Q: The target is a WYL domain-containing protein from Pseudomonadota, possibly just one domain of it. The site consists mostly of strands and loops.

Target: MTAQLPCGAQDLLEAAIVQKRRLNLVCLNQADQQINYQHILPLDVFSREGVEWLSFMYADDHGGIRRVDINTAKILSFQAVDNRQPILQYQCS

Starting nanobody: QVQLVESGGGLVQPGRSLRLSCAASGYTIILASLAWYRQAPGKQRELVASIDFDGDTNYADSVKGRFTISRDNGKNTVYLQMNSLKPEDTAVYYCNVDNGLYWGQGTQVTVSS

Modelled complex:
Amino acid sequence: MTAQLPCGAQDLLEAAIVQKRRLNLVCLNQADQQINYQHILPLDVFSREGVEWLSFMYADDHGGIRRVDINTAKILSFQAVDNRQPILQYQCS
Amino acid sequence: QVQLVESGGGLVQPGRSLRLSCAASGYTIILASLAWYRQAPGKQRELVASIDFDGDTNYADSVKGRFTISRDNGKNTVYLQMNSLKPEDTAVYYCNVDNGLYWGQGTQVTVSS
Repeated sequence: MTAQLPCGAQDLLEAAIVQKRRLNLVCLNQADQQINYQHILPLDVFSREGVEWLSFMYADDHGGIRRVDINTAKILSFQAVDNRQPILQYQCS
Repeated sequence: QVQLVESGGGLVQPGRSLRLSCAASGYTIILASLAWYRQAPGKQRELVASIDFDGDTNYADSVKGRFTISRDNGKNTVYLQMNSLKPEDTAVYYCNVDNGLYWGQGTQVTVSS
């Protein structure tokens, strides 16, 4: 995978991590199906062998914690769930 | 609908203890940053104590050694144990989730002879 988020969108993910802001995240899975993740806690953005990843956690419906790594090229949108300034949102166009 | 309900406030004499509880519904706290703030009449709201999802705590200097924040993820509840209460601890205490995302309505603590 050679595609990456635009530079400004990477900065938004890093800002969300530092500020511990919860996000609603929309992305594609490996079968190109849209997956919606609500109230995720973003942990890290990192590169490995030329691919950029977002690592995050969320609480499932049973009180369990799930950790997911996704290729950032598969991200369609994200937005902070809180109303704090600055407003944090991204939409892939 | 997310609700945070504080309880455990009241009128107590100096030197006594109170335990505040904040029960959350409609939002699981297991990954949340949790905090207690307080506001006395005519003063700005101030952070009293915070606890991250991994258990790291932080306290205002004025309460260190006297107050303890804790969390029970199974009961979806955060606590503030307040020992050796002083008149200057008199305030409305507010529960907070995720750095301002949700707030409770507050519970009054009054420390007076």

How should I read the replacements?

A: All are in the nanobody, and numbering is sequential along each chain. The structures and binding effects come from predictions, not measurements.

Q: Suppose L31→I were present. Would the nanobody become a poorer binder?

A: No, it is predicted to be about as good. In CDR1, isoleucine keeps leucine's packing against target M57, Y58 and I65 and also reaches R22. The similar hydrophobic side chain brings no clear gain, so L31 stays.

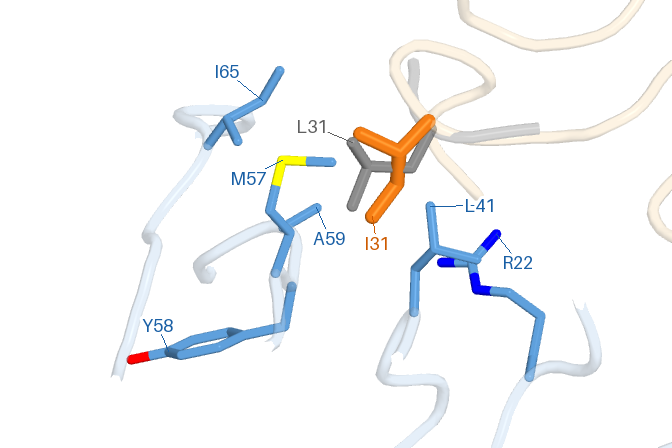
L31→I beside target M57, Y58 and I65, with the old side chain gray, the new orange and target residues blue. Only one of the repeated predictions is pictured each time, with dashes for its possible hydrogen bonds; the description keeps to bonds found in a majority of the models.

Q: Should D98→N go into the affinity-maturation round?

A: Yes; it boosts predicted binding and becomes the current lead. This CDR3 position gives up its salt bridge to target R22, and binder Y27 loses its hydrogen bond there. Binder D52 switches from target K20 to R22, while binder D54 picks up K20. That rearrangement may explain the gain.

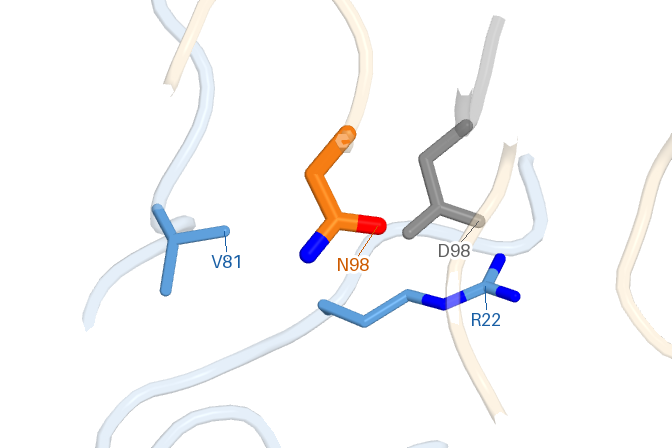
D98→N near target R22 and V81.

Q: Would I30→F, A32→Q and N99→Q together change binding?

A: Yes, predicted binding is far weaker. Binder I30 rests on target I65, binder A32 grazes target R22, and binder N99 meets target D82 and R84. Larger side chains might crowd these spots, but the candidate has no reliable pose to show it.

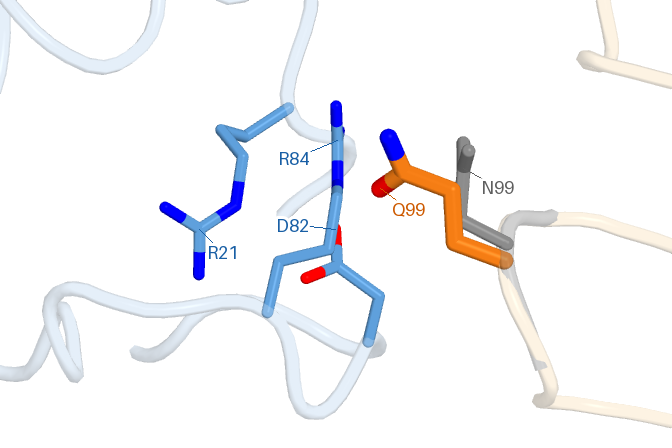
N99→Q overlaid on the earlier pose, near target D82 and R84.

Q: Suppose L31→M were present. Would binding suffer?

A: Yes, severely in the prediction. Binder L31 nestles against target M57, Y58, A59 and I65, its backbone hydrogen-bonding to R22. Longer, more flexible methionine may fit poorly, though its placement is uncertain.

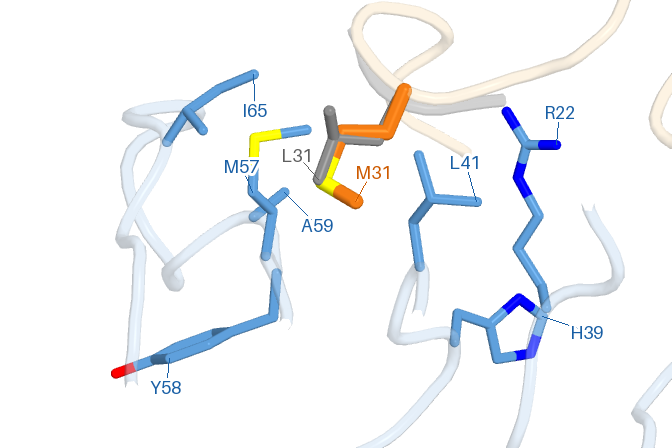
L31→M among target M57, Y58, A59 and I65.

Q: Should D52→R go forward?

A: No; it is expected to undermine binding badly. No dependable pose emerges, but reversing this CDR2 charge would replace the salt bridge to target R22 with likely repulsion.

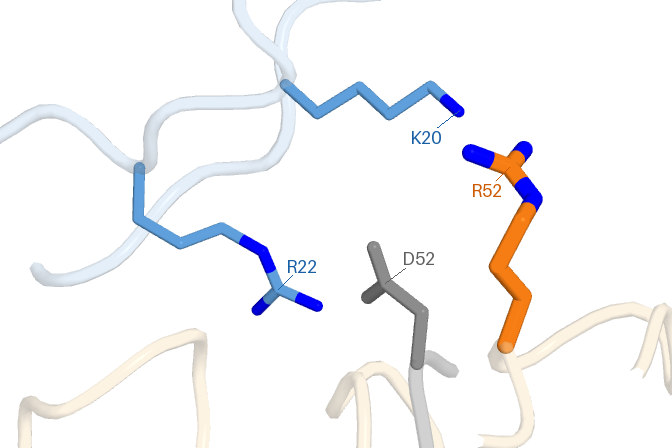
D52→R near target K20 and R22.

Q: Would N99→A with L101→R bind any differently?

A: Yes, far more weakly, as modelled. Alanine could shed contacts with target D82 and R84, while arginine puts charge where leucine meets hydrophobic target V81. Neither effect is isolated, and the new contacts are unresolved.

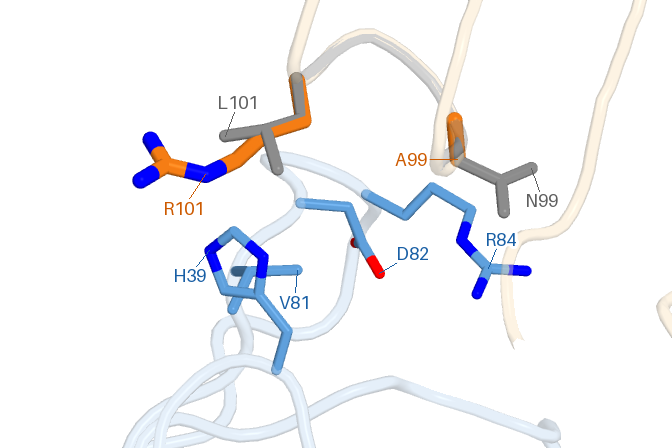
N99→A and L101→R overlaid near target V81, D82 and R84.

Q: Suppose a candidate carried S33→N, D52→N and L101→I. Would it be poorer?

A: Yes, far poorer by prediction, with no trustworthy placement. Binder S33 only brushes target R22, so losing binder D52's salt bridge there is a likelier cause. Reshaping the contact with target V81 could also matter.

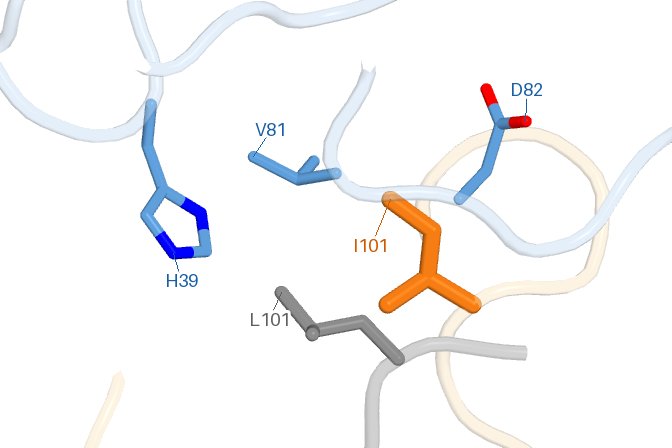
L101→I near target H39, V81 and D82.

Q: Should L31→Y and N99→T enter the round?

A: No; computed binding falls sharply. Tyrosine may be too bulky for the patch around target M57, and branched threonine may disturb packing at target D82 and R84. Without a credible pose, both remain guesses.

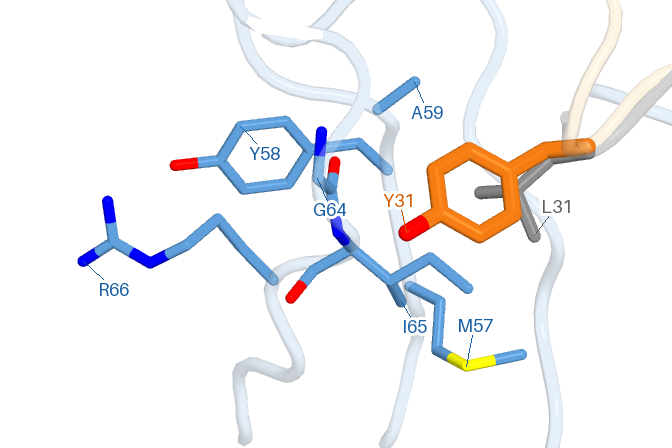
L31→Y overlaid near target M57, Y58 and I65.

Q: Would L31→G make a difference?

A: Yes, binding is predicted to be much weaker. The pose is uncertain, but glycine removes the side chain covering target M57, Y58, A59 and I65 and may loosen the loop.

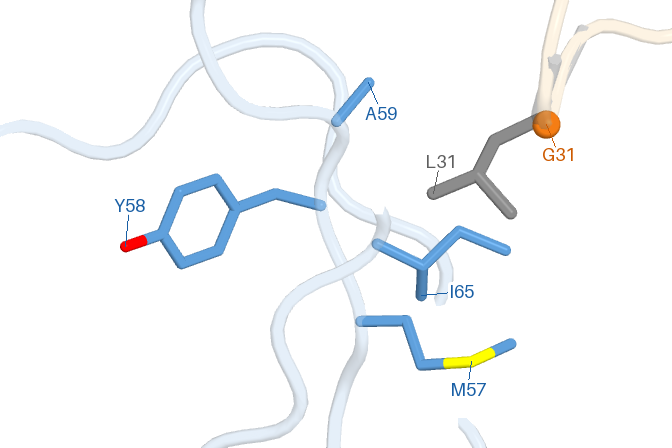
L31→G overlaid near target M57, Y58, A59 and I65.

Q: Suppose Y27→H and S33→D were present. Would binding weaken?

A: Yes, greatly, according to the prediction. Binder Y27 lies against target H39 and hydrogen-bonds to it, which shorter histidine may not manage. Aspartate near target R22 looks attractive, but no convincing pose supports that pairing.

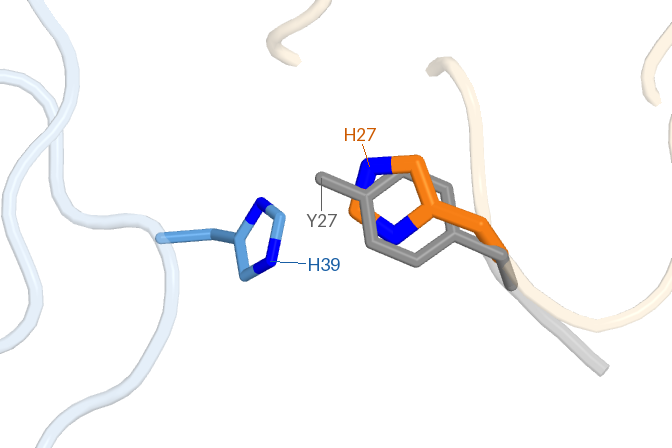
Y27→H beside target H39.

Q: Should S33→R and N99→D be taken forward?

A: Yes; they improve predicted binding, and this candidate becomes the current lead. Binder D99 keeps asparagine's packing and adds a salt bridge to target R84, while the backbones of binder D99 and G100 hydrogen-bond to target N83. These gains apparently outweigh two like-charge approaches: binder R33 to target R84, and binder D99 to target D82.

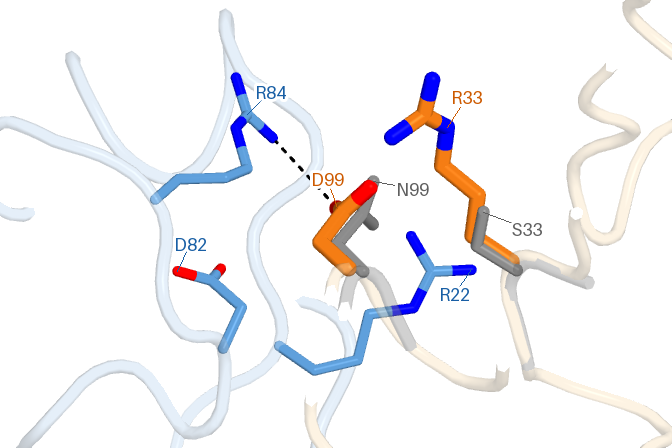
S33→R and N99→D near target R22, D82 and R84.

Q: Would N98→Q bind differently from the current lead?

A: Yes, more weakly in the model. The longer amide leans on target R22, which asparagine only skims, and binder R33 gains a hydrogen bond to target K20's backbone. However, binder D99 loses its packing with target D82, perhaps the greater cost.

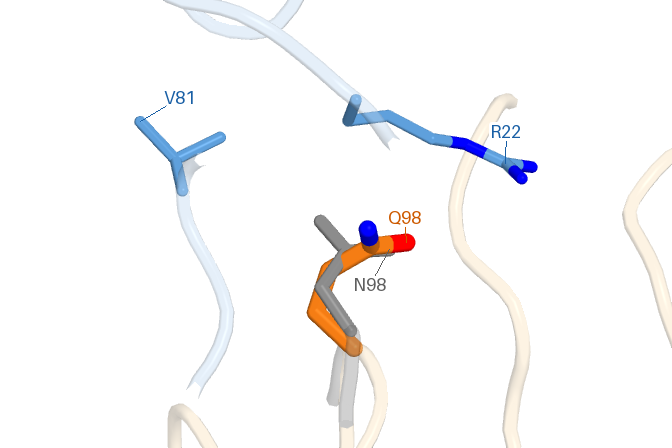
N98→Q near target R22 and V81.

Q: Suppose Y27→H, L31→Y and F53→E came together. Would that make a poorer binder?

A: Yes, a far poorer one is predicted, without a settled pose. Binder F53 covers hydrophobic target L41 and M57, an unpromising place for glutamate. The other replacements also put contacts with target H39 and I65 at risk.

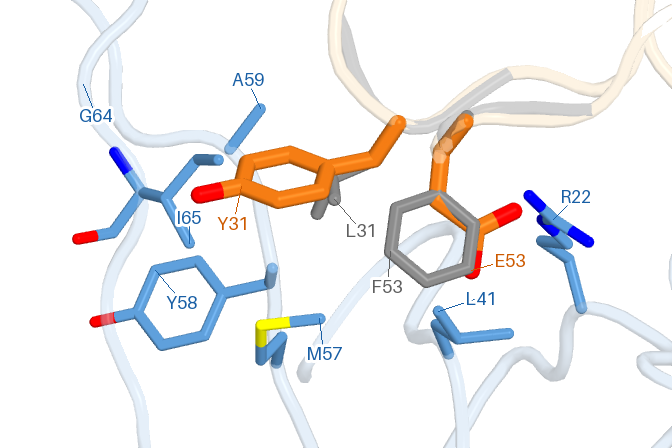
L31→Y and F53→E overlaid near target L41, M57 and I65.

Q: Should Y27→L, L31→E and R33→D join the round?

A: No; expected binding drops steeply. Leucine cannot make tyrosine's hydrogen bond to target H39, and glutamate brings charge to the hydrophobic patch. Any relief of repulsion near target R84 seems insufficient, though the new contacts are unknown.

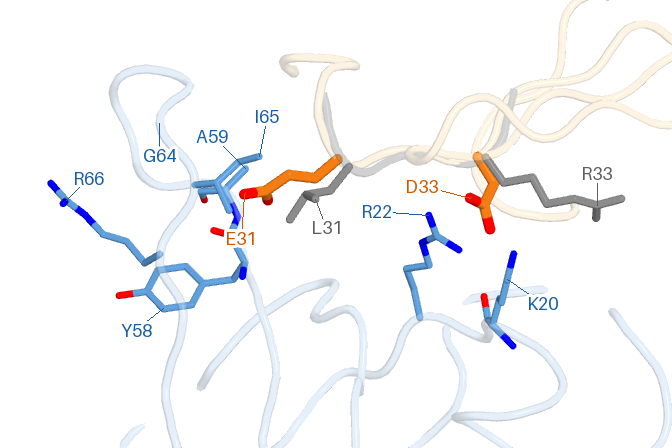
L31→E and R33→D overlaid near target R22, Y58 and I65.

Q: Would L101→E alter binding?

A: Yes, predicted binding is stronger, making this the current lead. Glutamate keeps the contact with target V81 and adds packing and a hydrogen bond at H39, which binder Y102 now bonds to as well. This seems to outweigh losses that include binder Y27's bond to H39 and binder D56's salt bridge to target K20.

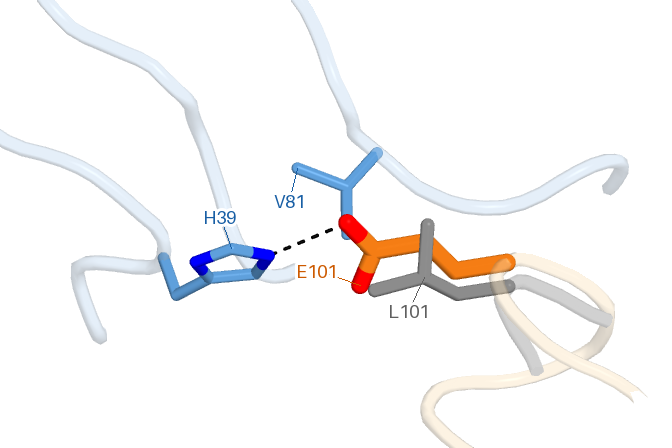
L101→E beside target H39 and V81.

Q: Suppose Y27→M accompanied the reversal E101→L. Would binding be poorer?

A: Yes, it is modelled as poorer. Methionine scarcely reaches target H39, and leucine retains only target V81. Binder positions 101 and 102 both lose their hydrogen bonds to H39, a plausible cause.

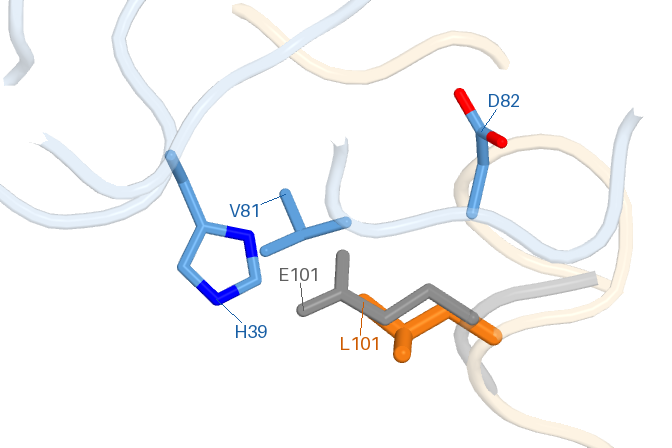
E101→L near target H39, V81 and D82.

Q: Should N98→T be adopted?

A: No; it lowers predicted binding. In the current lead, N98 sits against target R22 and V81. Threonine trades R22 for target D82, and binder Y102 loses its hydrogen bond to target H39, which may account for the decline.

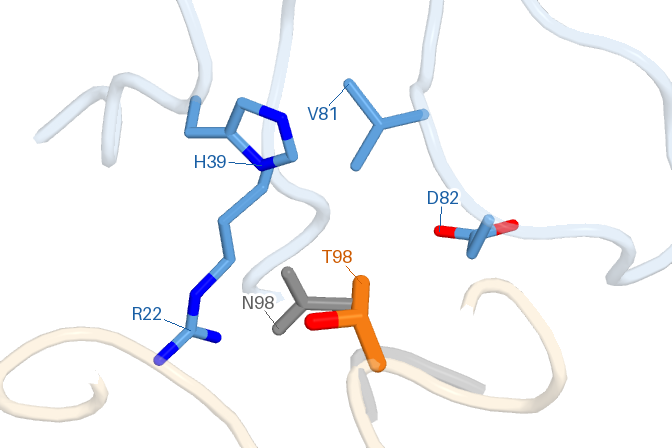
N98→T among target R22, H39, V81 and D82.

Q: Would L31→F, F53→H and G100→F shift binding?

A: Yes, to far weaker in the prediction, with no clear pose. The first two alter hydrophobic contacts around target M57, while replacing glycine could strain the backbone that bonds to target N83. Their effects cannot be separated.

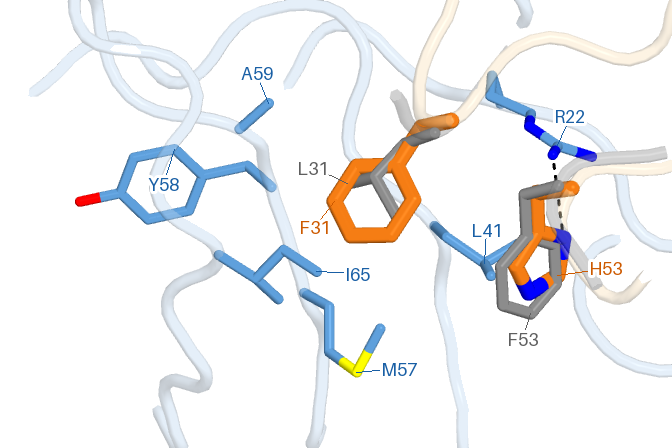
L31→F and F53→H near target L41, M57 and I65.

Q: Suppose Y27→M, N98→T and E101→L were combined. Would the candidate be poorer?

A: No, it is predicted to be better, and it becomes the current lead. Binder T98 now hydrogen-bonds to target H39 and nestles against H39 and D82. Binder M27 also meets H39, and binder L101 holds target V81, although the bonds from positions 101 and 102 disappear. N98→T alone and the other two as a pair each fare worse, so threonine's new bond apparently depends on its neighbours.

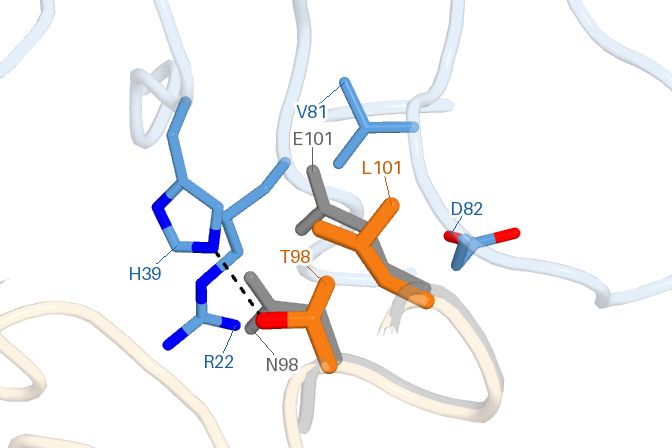
N98→T and E101→L near target H39, V81 and D82.

Q: Which candidate is best overall?

A: That last one, predicted to bind far better than the start, with a confidently modelled interface. Its net replacements are Y27→M, S33→R, D98→T and N99→D.

Final nanobody: QVQLVESGGGLVQPGRSLRLSCAASGMTIILARLAWYRQAPGKQRELVASIDFDGDTNYADSVKGRFTISRDNGKNTVYLQMNSLKPEDTAVYYCNVTDGLYWGQGTQVTVSS

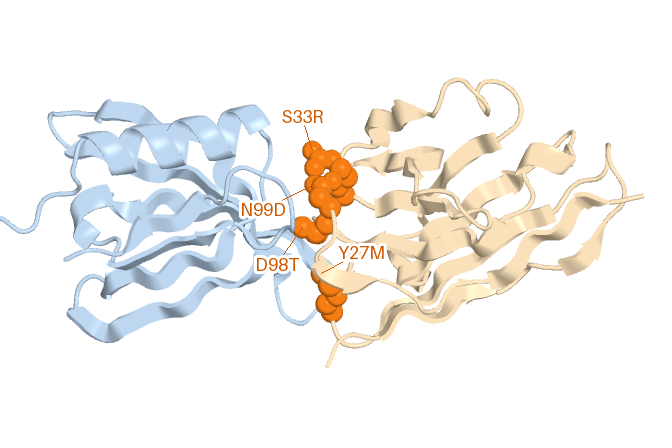
The final complex, with the target pale blue, the binder pale orange and side chains differing from the start as orange spheres.

Q: What does this target want from a binder?

A: The predictions favor hydrophobic side chains at binder I30, L31 and F53, covering target L41, M57, Y58 and I65. Position 31 accepts leucine or isoleucine, while methionine and glycine fare badly, as do combinations placing an aromatic or acid there.

They also favor acids at binder 52 and 99, paired with target R22 and R84, and a backbone hydrogen bond to target N83. Avoid arginine at 52. Target H39 appears to reward a hydrogen-bond partner in CDR3, either E101 or, better, T98 alongside M27 and L101. Those three positions are best judged together, since replacements that hurt separately can help in combination.